Substitutions in an antibody Fv directed at a Catellatospora DUF2188 protein

The site on this DUF2188 domain-containing protein from Catellatospora poses a problem of mixed chemistry. Its strands present methionine and proline among arginines, while its loops combine charged side chains with glycines that leave the backbone accessible. A binder must cover a small nonpolar surface while accommodating charges of both signs. All structures and outcomes here are computed predictions rather than measurements, and real binding may differ.

Target sequence, possibly one domain of the protein: MQRTVYRVMPAGQKWELREGERVVASHDRKEDLVNQARQTARDSKPSQLVIHDGEGRVEDESTYQDDPFPPAG

Starting Fv: VH: QVQLQQSGPELVRPGASVKISCKASGYSFTENVMNWVKQRPGQGLEWIGWIFPLYGITKYNEKFKGKATLTVDKSSSTAFMQLSSLTSEDSAVYFCATRVNDDKTYWGQGTTVTVSS VL: DIVMTQAAFSNPVTLGTSASISCRSSKSLVNSKGKIYLYWYLQRPGQSPQLLIYRVSNRASGVPDRFSGSGSGTDFALRISRVEAEDVGVYYCGQDSHFPTTFGTGTKLELK

In silico complex, binder last:
């Protein structure tokens, strides 16, 4: 299944949200960008959000996908 | 199996530049930072910087800004470090290293650079 | 930059006995998220460094259980029980809690 991959990366004094090589958002504060990034990824299912720390390590990873078999009700 | 294969030893003159390579295999090259580390004989390890290959984003130790330039070729899964304006202080073994996750750190075999007149 | 201090040589040990290697940082390695990125590496003669311990006390894959790590704040130790000949080399601590990444100068394990 093809998923859209988003990454939160450090970029100089700021943080960038990227889809592939394209910068889709930028914020001075990581927390603000992460909040926007989570919403962006949820709105673009199926998707994956990878959050990096300031040293480039993967800090967190989330996958967003609609449940093909939701609970009855 | 992860492997980092570095280019061979270099003997260079002061003032010249050298470019060493680190060819990666066995993991996602573009999605993991590649670090470079300097080791002088008897001195220990100094971190030079890293590059995130997917985007070409770099972060340098301030001590090596202007000395080291990190690049990648994504199509060949190869990272490069260029050292400029070489002096005897640049004579060292240089390692590339990546961390696929915290418990899996991989180092290249090292590239010896010898700067002599 | 965070200075990582190690003695240049361990206390000499006899094969089969224990060794302890200390590492002290100039600043607490507890980062803003409460995590400690303190690592131990072994460099055997003629080889590249090998990860032994990650995040203070966790053994890396394939590392024997005679290696253990401990510590907090600024004081850290690597303990090697039942030292073997293959354990000879230089042991480095490294920190990645604060930019830039820094390493100790290394401790050479000496056998008696």
């Amino acid at each position: 299944m093809q998923r859209t991959v988003y990454r939160v990366m450090p970029a100089g004094q700021k943080w960038e949200l990227r889809e592939g090589e394209r910068v889709v958002a930028s914020h001075d504060r990581k927390e603000d960008l992460v909040n926007q990034a989570r919403q962006t990824a949820r709105d673009s299912k199926p998707s994956q959000l990878v959050i990096h720390d300031g040293e480039g390590r993967v800090e967190d990873e989330s996958t967003y996908q609609d449940d093909p078999f939701p609970p009855a009700g | 199996q992860v492997q980092l294969q570095q280019s061979g030893p270099e003997l260079v003159r002061p003032g010249a530049s050298v470019k060493i390579s680190c060819k990666a295999s066995g993991y996602s090259f573009t999605e993991n930072v590649m670090n470079w580390v300097k080791q002088r004989p008897g001195q220990g390890l100094e971190w030079i910087g890293w590059i995130f290959p997917l985007y070409g984003i770099t972060k340098y130790n301030e001590k090596f800004k202007g000395k080291a330039t990190l690049t990648v070729d994504k199509s060949s899964s190869t990272a490069f470090m260029q050292l400029s304006s070489l002096t005897s202080e640049d004579s060292a073994v240089y390692f590339c290293a990546t961390r696929v996750n915290d418990d899996k750190t991989y180092w290249g075999q090292g590239t010896t650079v010898t700067v002599s007149s | 930059d965070i200075v990582m201090t190690q003695a240049a040589f361990s206390n000499p040990v006899t094969l089969g006995t224990s060794a302890s290697i200390s590492c002290r940082s100039s600043k607490s390695l507890v980062n803003s998220k409460g995590k400690i990125y303190l690592y131990w590496y072994l460099q055997r003669p003629g080889q590249s460094p090998q990860l032994l311990i990650y995040r203070v006390s966790n053994r890396a894959s394939g590392v024997p259980d005679r290696f253990s790590g401990s510590g907090s704040g600024t004081d850290f130790a690597l303990r090697i029980s039942r030292v073997e000949a293959e354990d000879v080399g230089v042991y480095y601590c490294g920190q990645d809690s604060h930019f830039p990444t820094t390493f100790g100068t290394g401790t050479k394990l000496e056998l008696k």

HC and LC denote the binder's heavy and light chains, each numbered sequentially. Initially, HC CDR-H2 lies against target Arg7, Met9 and Pro10, while both chains meet the target loop around Glu55 and Arg57. Each trial is made from and compared with the reference, the best design so far.

In trial 1, LC p.Asp96Ser in CDR-L3 is predicted to destabilize the complex. The aspartate forms a salt bridge with target Arg57, although it also lies near the like charge of target Glu55. Losing the bridge may matter in this background, but the variant cannot be placed reliably on the target. The starting design remains the reference.

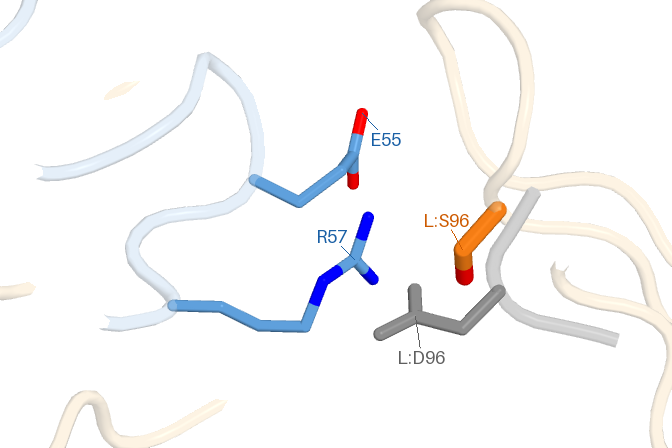
LC p.Asp96Ser is shown with the old side chain in gray, the new one in orange, and target Glu55 and Arg57 in blue. Dashes in these pictures mark polar contacts in a single prediction; the discussion ignores those that don't recur across predictions.

Trial 2 combines HC p.Tyr55Arg in CDR-H2 with LC p.Tyr37Phe in CDR-L1, and predicted affinity decreases. HC Tyr55 rests against target Arg7, Met9, Arg18, Gly20 and Glu21 and hydrogen-bonds to the Gly20 backbone, while LC Tyr37 lies against target Arg57. A new positive charge near two arginines could be unfavorable, but the variant's binding geometry is uncertain and the substitutions cannot be judged separately. Neither is kept.

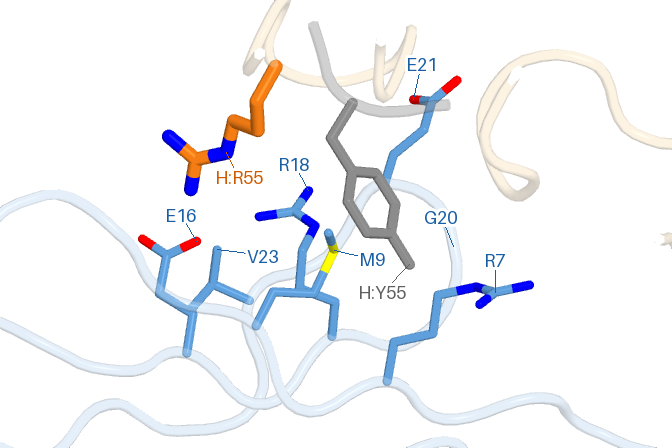
HC p.Tyr55Arg is shown among target residues including Arg7, Met9, Arg18, Gly20 and Glu21.

In trial 3, LC p.Phe99His in CDR-L3 is predicted to stabilize the complex greatly. Both rings only graze target Glu55. A more polar ring might suit an acidic neighbor, but the contacts do not explain so large an effect. This variant becomes the reference.

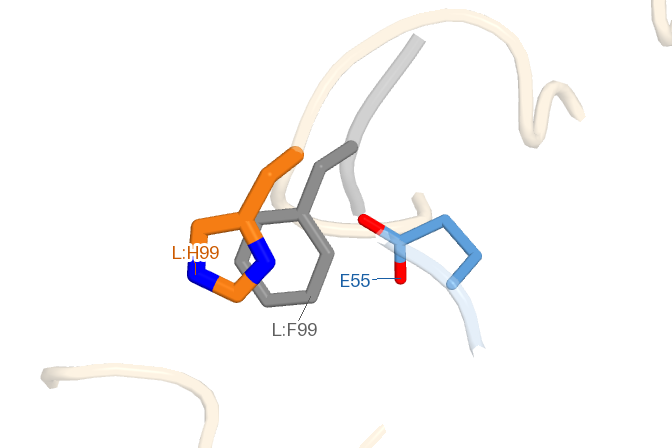
LC p.Phe99His is shown beside target Glu55.

Trial 4 introduces HC p.Phe52Ser in CDR-H2, and predicted affinity is far lower. The phenylalanine covers target Arg7, Met9 and His52, whereas the serine variant has no dependable modelled position. Serine is probably too small and polar to replace that packing, and phenylalanine stays.

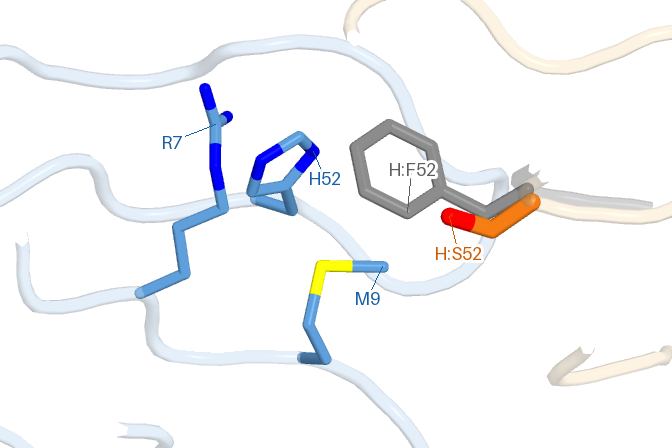
HC p.Phe52Ser is overlaid on the earlier pose with target Arg7, Met9 and His52.

In trial 5, HC p.Tyr55Ser and HC p.Ile57Gln, both in CDR-H2, are predicted to destabilize the complex severely. Both original residues touch target Met9, and the tyrosine also reaches the nearby arginines and loop. No reliable arrangement emerges for the variant. Reduced nonpolar cover over the methionine is a plausible joint cause, and the pair is discarded.

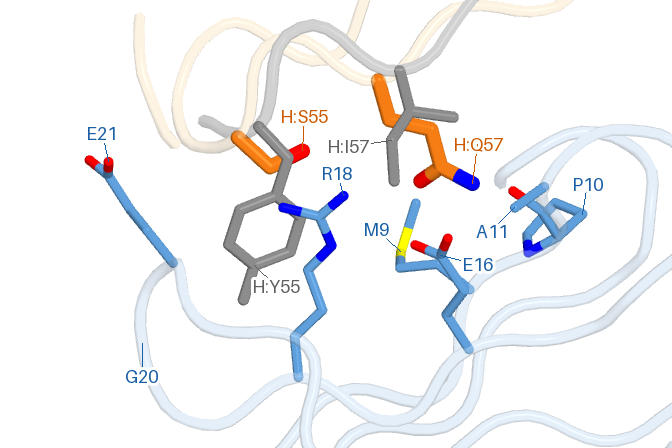
HC p.Tyr55Ser and p.Ile57Gln are overlaid on the earlier pose near target Met9, Pro10, Arg18, Gly20 and Glu21.

Trial 6 pairs HC p.Gly56Ala in CDR-H2 with HC p.Asp102Asn in CDR-H3, and predicted affinity increases. HC position 56 has no persistent target contact before or after. HC Asp102 only brushes target Arg57, whereas the asparagine settles against Arg57 and Val58 and hydrogen-bonds to the Val58 backbone. HC Leu54 also regains the contact with target Arg7 seen in the starting design. An amide can donate a hydrogen bond where a carboxylate cannot, which may contribute, although neither substitution is tested alone. Both enter the reference.

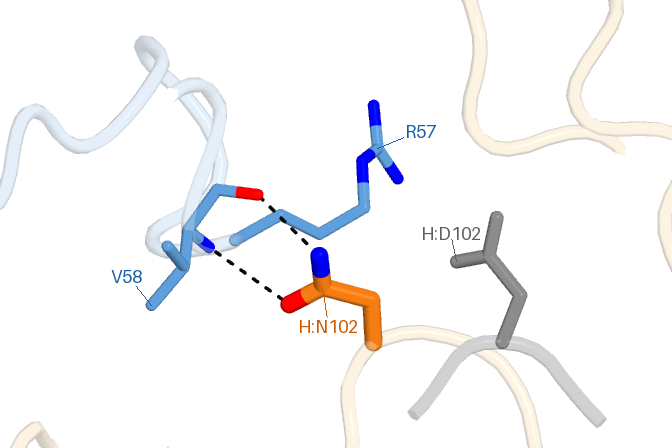
HC p.Asp102Asn is shown with target Arg57 and Val58.

In trial 7, LC p.Ser32Asp in CDR-L1 leaves predicted affinity essentially unchanged. Neither side chain consistently reaches the target, so the added charge presumably finds no partner there. The reference keeps serine.

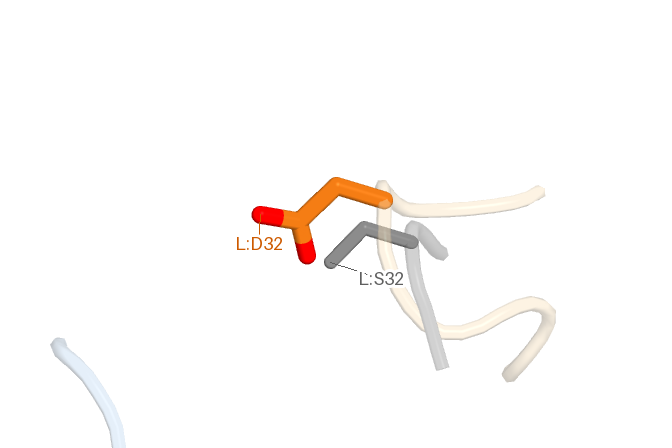
LC p.Ser32Asp is shown with no target residue near enough to draw.

Trial 8 makes HC p.Trp50Phe and HC p.Tyr55Val in CDR-H2, and predicted affinity decreases sharply. The tryptophan lies across target Pro10, Glu55 and Gly56 and hydrogen-bonds to the Glu55 backbone. Phenylalanine lacks its ring NH, and valine lacks the tyrosine's reach and hydroxyl. Either loss could matter, but the variant's contacts cannot be assigned with confidence. Both original residues stay.

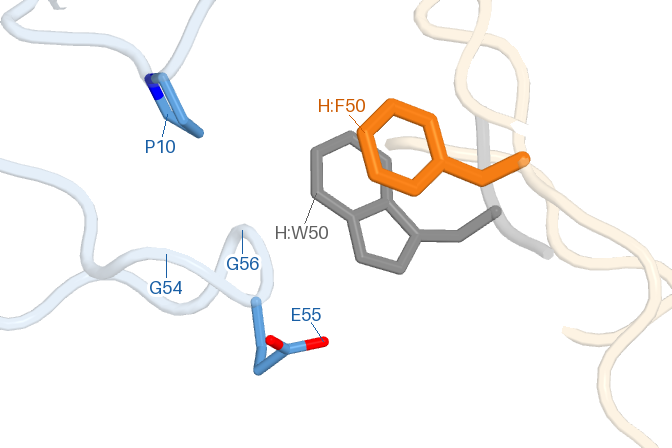
HC p.Trp50Phe is overlaid on the earlier pose with target Pro10, Gly54, Glu55 and Gly56.

In trial 9, HC p.Lys59Asn in CDR-H2 is predicted to destabilize the complex greatly. Lysine hydrogen-bonds to the target Gly54 backbone and forms a salt bridge with target Glu55. The shorter, neutral asparagine keeps the hydrogen bond but loses the bridge, and the binder shifts on the target. The charge pair therefore seems to help position the Fv, and lysine is retained.

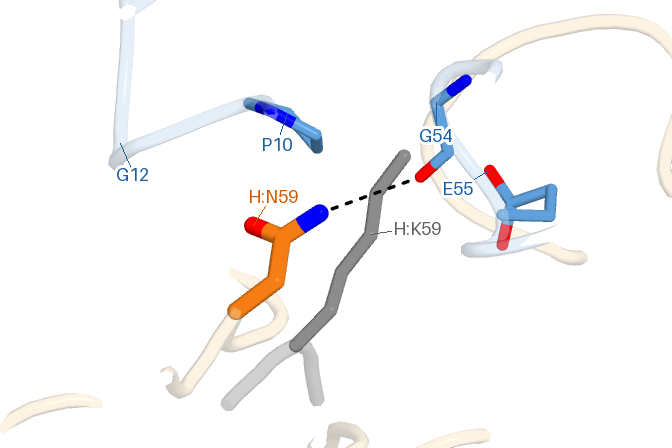
HC p.Lys59Asn is shown with target Pro10, Gly12, Gly54 and Glu55.

With HC p.Leu54Gln in CDR-H2, trial 10 gives a lower predicted affinity. Leucine's packing against target Arg7 is replaced by a hydrogen bond from glutamine to the same residue. That bond must compete with water and may be worth less than the nonpolar contact. Leucine stays.

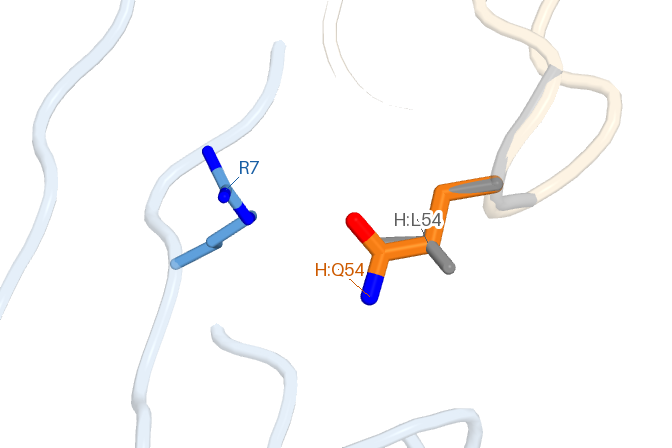
HC p.Leu54Gln is shown beside target Arg7.

Trial 11 combines the reversion HC p.Asn102Asp with LC p.Asp96Ser, and predicted affinity is about the same. HC position 102 loses its contacts with target Arg57 and Val58. At LC position 96, serine keeps a backbone hydrogen bond to target Arg57, replaces the salt bridge with another hydrogen bond, and removes the negative charge near target Glu55. A loss on one chain may offset a gain on the other, though both effects could simply be small. The reference is unchanged.

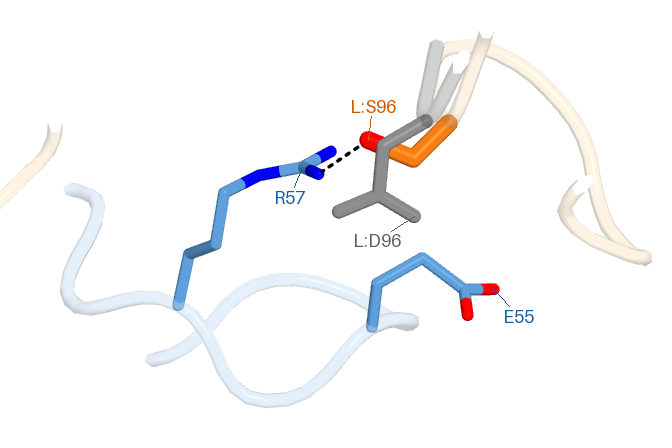
LC p.Asp96Ser is shown with target Glu55 and Arg57.

In trial 12, HC p.Trp50Asn with LC p.Tyr37Arg gives a much lower predicted affinity. The first removes the large ring over target Pro10, Glu55 and Gly56, and the second puts a positive charge where tyrosine meets target Arg57. Lost packing and repulsion are both plausible, but there is no trustworthy model of the bound variant to distinguish them. Neither substitution is kept.

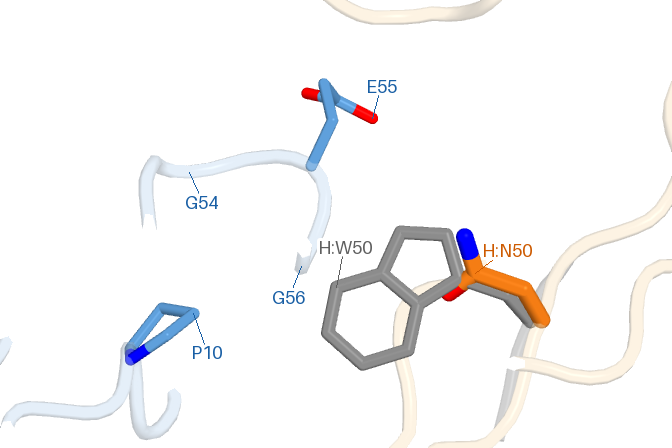
HC p.Trp50Asn is overlaid on the earlier pose with target Pro10, Gly54, Glu55 and Gly56.

In trial 13, HC p.Lys59Arg is predicted to destabilize the complex. Arginine preserves both the hydrogen bond to target Gly54 and the bridge to target Glu55. Elsewhere, HC Ile57 gains contact with target Arg18, and LC Thr101 gains a hydrogen bond to target Glu55. However, target Arg7 loses its salt bridge with HC Glu31 and its packing with HC Leu54, and HC Trp50 loses its bond to the target Glu55 backbone. The bulkier cation appears to disturb the wider fit, and lysine stays.

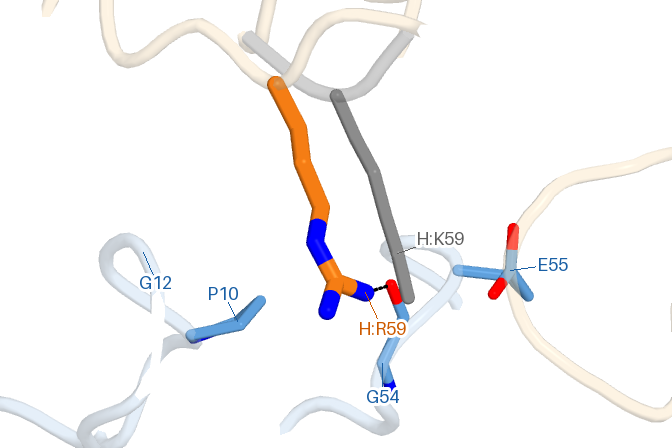
HC p.Lys59Arg is shown with target Pro10, Gly12, Gly54 and Glu55.

Trial 14 joins HC p.Lys104Pro in CDR-H3 with LC p.Asp96Ser, and predicted affinity is higher. Neither residue at HC position 104 makes lasting contact with the target. LC Ser96 again hydrogen-bonds to target Arg57 without placing a like charge near target Glu55, and HC Lys59 now also packs against that glutamate. Proline may restrain its loop and serine may relieve repulsion, but their contributions are not separated. Both are carried forward.

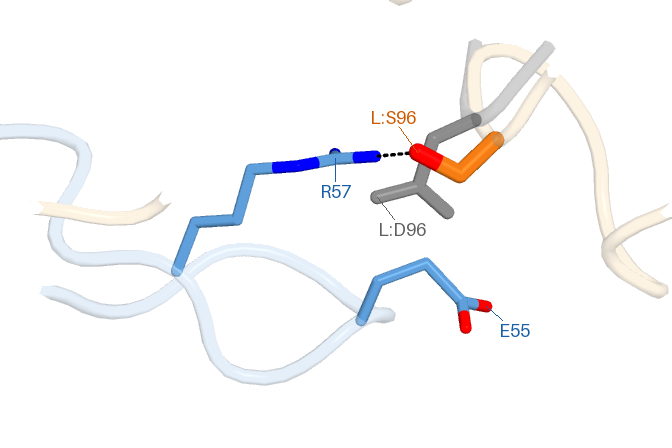
LC p.Asp96Ser is shown near target Glu55 and Arg57.

Trial 15 applies LC p.Ser32Asp to the new reference, with no appreciable change in predicted affinity. Again, neither residue engages the target steadily, and serine is retained.

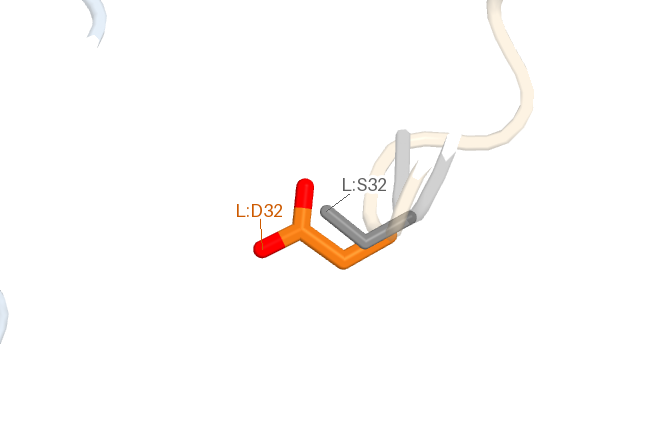
LC p.Ser32Asp is shown without target residues, none being close enough to draw.

The best design overall is that of trial 14, whose predicted affinity is far higher than at the start. It carries HC p.Gly56Ala, p.Asp102Asn and p.Lys104Pro with LC p.Asp96Ser and p.Phe99His, and its interface is modelled with confidence.

Final Fv: VH: QVQLQQSGPELVRPGASVKISCKASGYSFTENVMNWVKQRPGQGLEWIGWIFPLYAITKYNEKFKGKATLTVDKSSSTAFMQLSSLTSEDSAVYFCATRVNNDPTYWGQGTTVTVSS VL: DIVMTQAAFSNPVTLGTSASISCRSSKSLVNSKGKIYLYWYLQRPGQSPQLLIYRVSNRASGVPDRFSGSGSGTDFALRISRVEAEDVGVYYCGQSSHHPTTFGTGTKLELK

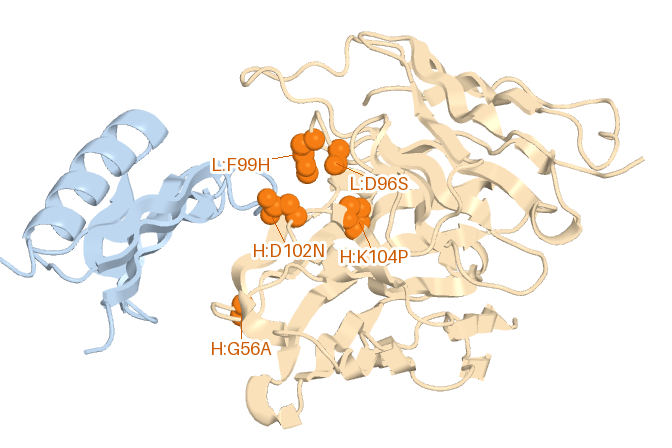
The whole final complex is shown with the target in pale blue, the binder in pale orange, and side chains that differ from the start as orange spheres.

For this target, the predictions favor an aromatic CDR-H2, with HC Trp50 over target Pro10 and the Glu55 loop, and HC Phe52 and Tyr55 around target Arg7 and Met9. Nonpolar HC Leu54 and Ile57 flank these rings. Single substitutions support HC Phe52 and Leu54, whereas the evidence for the other three comes from pairs. Target Glu55 is best served by lysine at HC position 59, ahead of asparagine or arginine. Salt bridges from HC Glu31 to target Arg7 and from framework HC Lys74 to target Glu21 are present but untested.

Around target Arg57, the favored design offers LC Tyr37 for packing and neutral hydrogen-bonding groups at HC Asn102 and LC Ser96. The serine depends on context, since it lowers predicted affinity when introduced alone into the starting design. Histidine is strongly preferred to phenylalanine at LC position 99 despite minimal contact. The predictions argue against shrinking the CDR-H2 rings, exchanging its nonpolar packing for polar side chains and, more tentatively, replacing the contacting tyrosines with arginine beside the target's own arginines.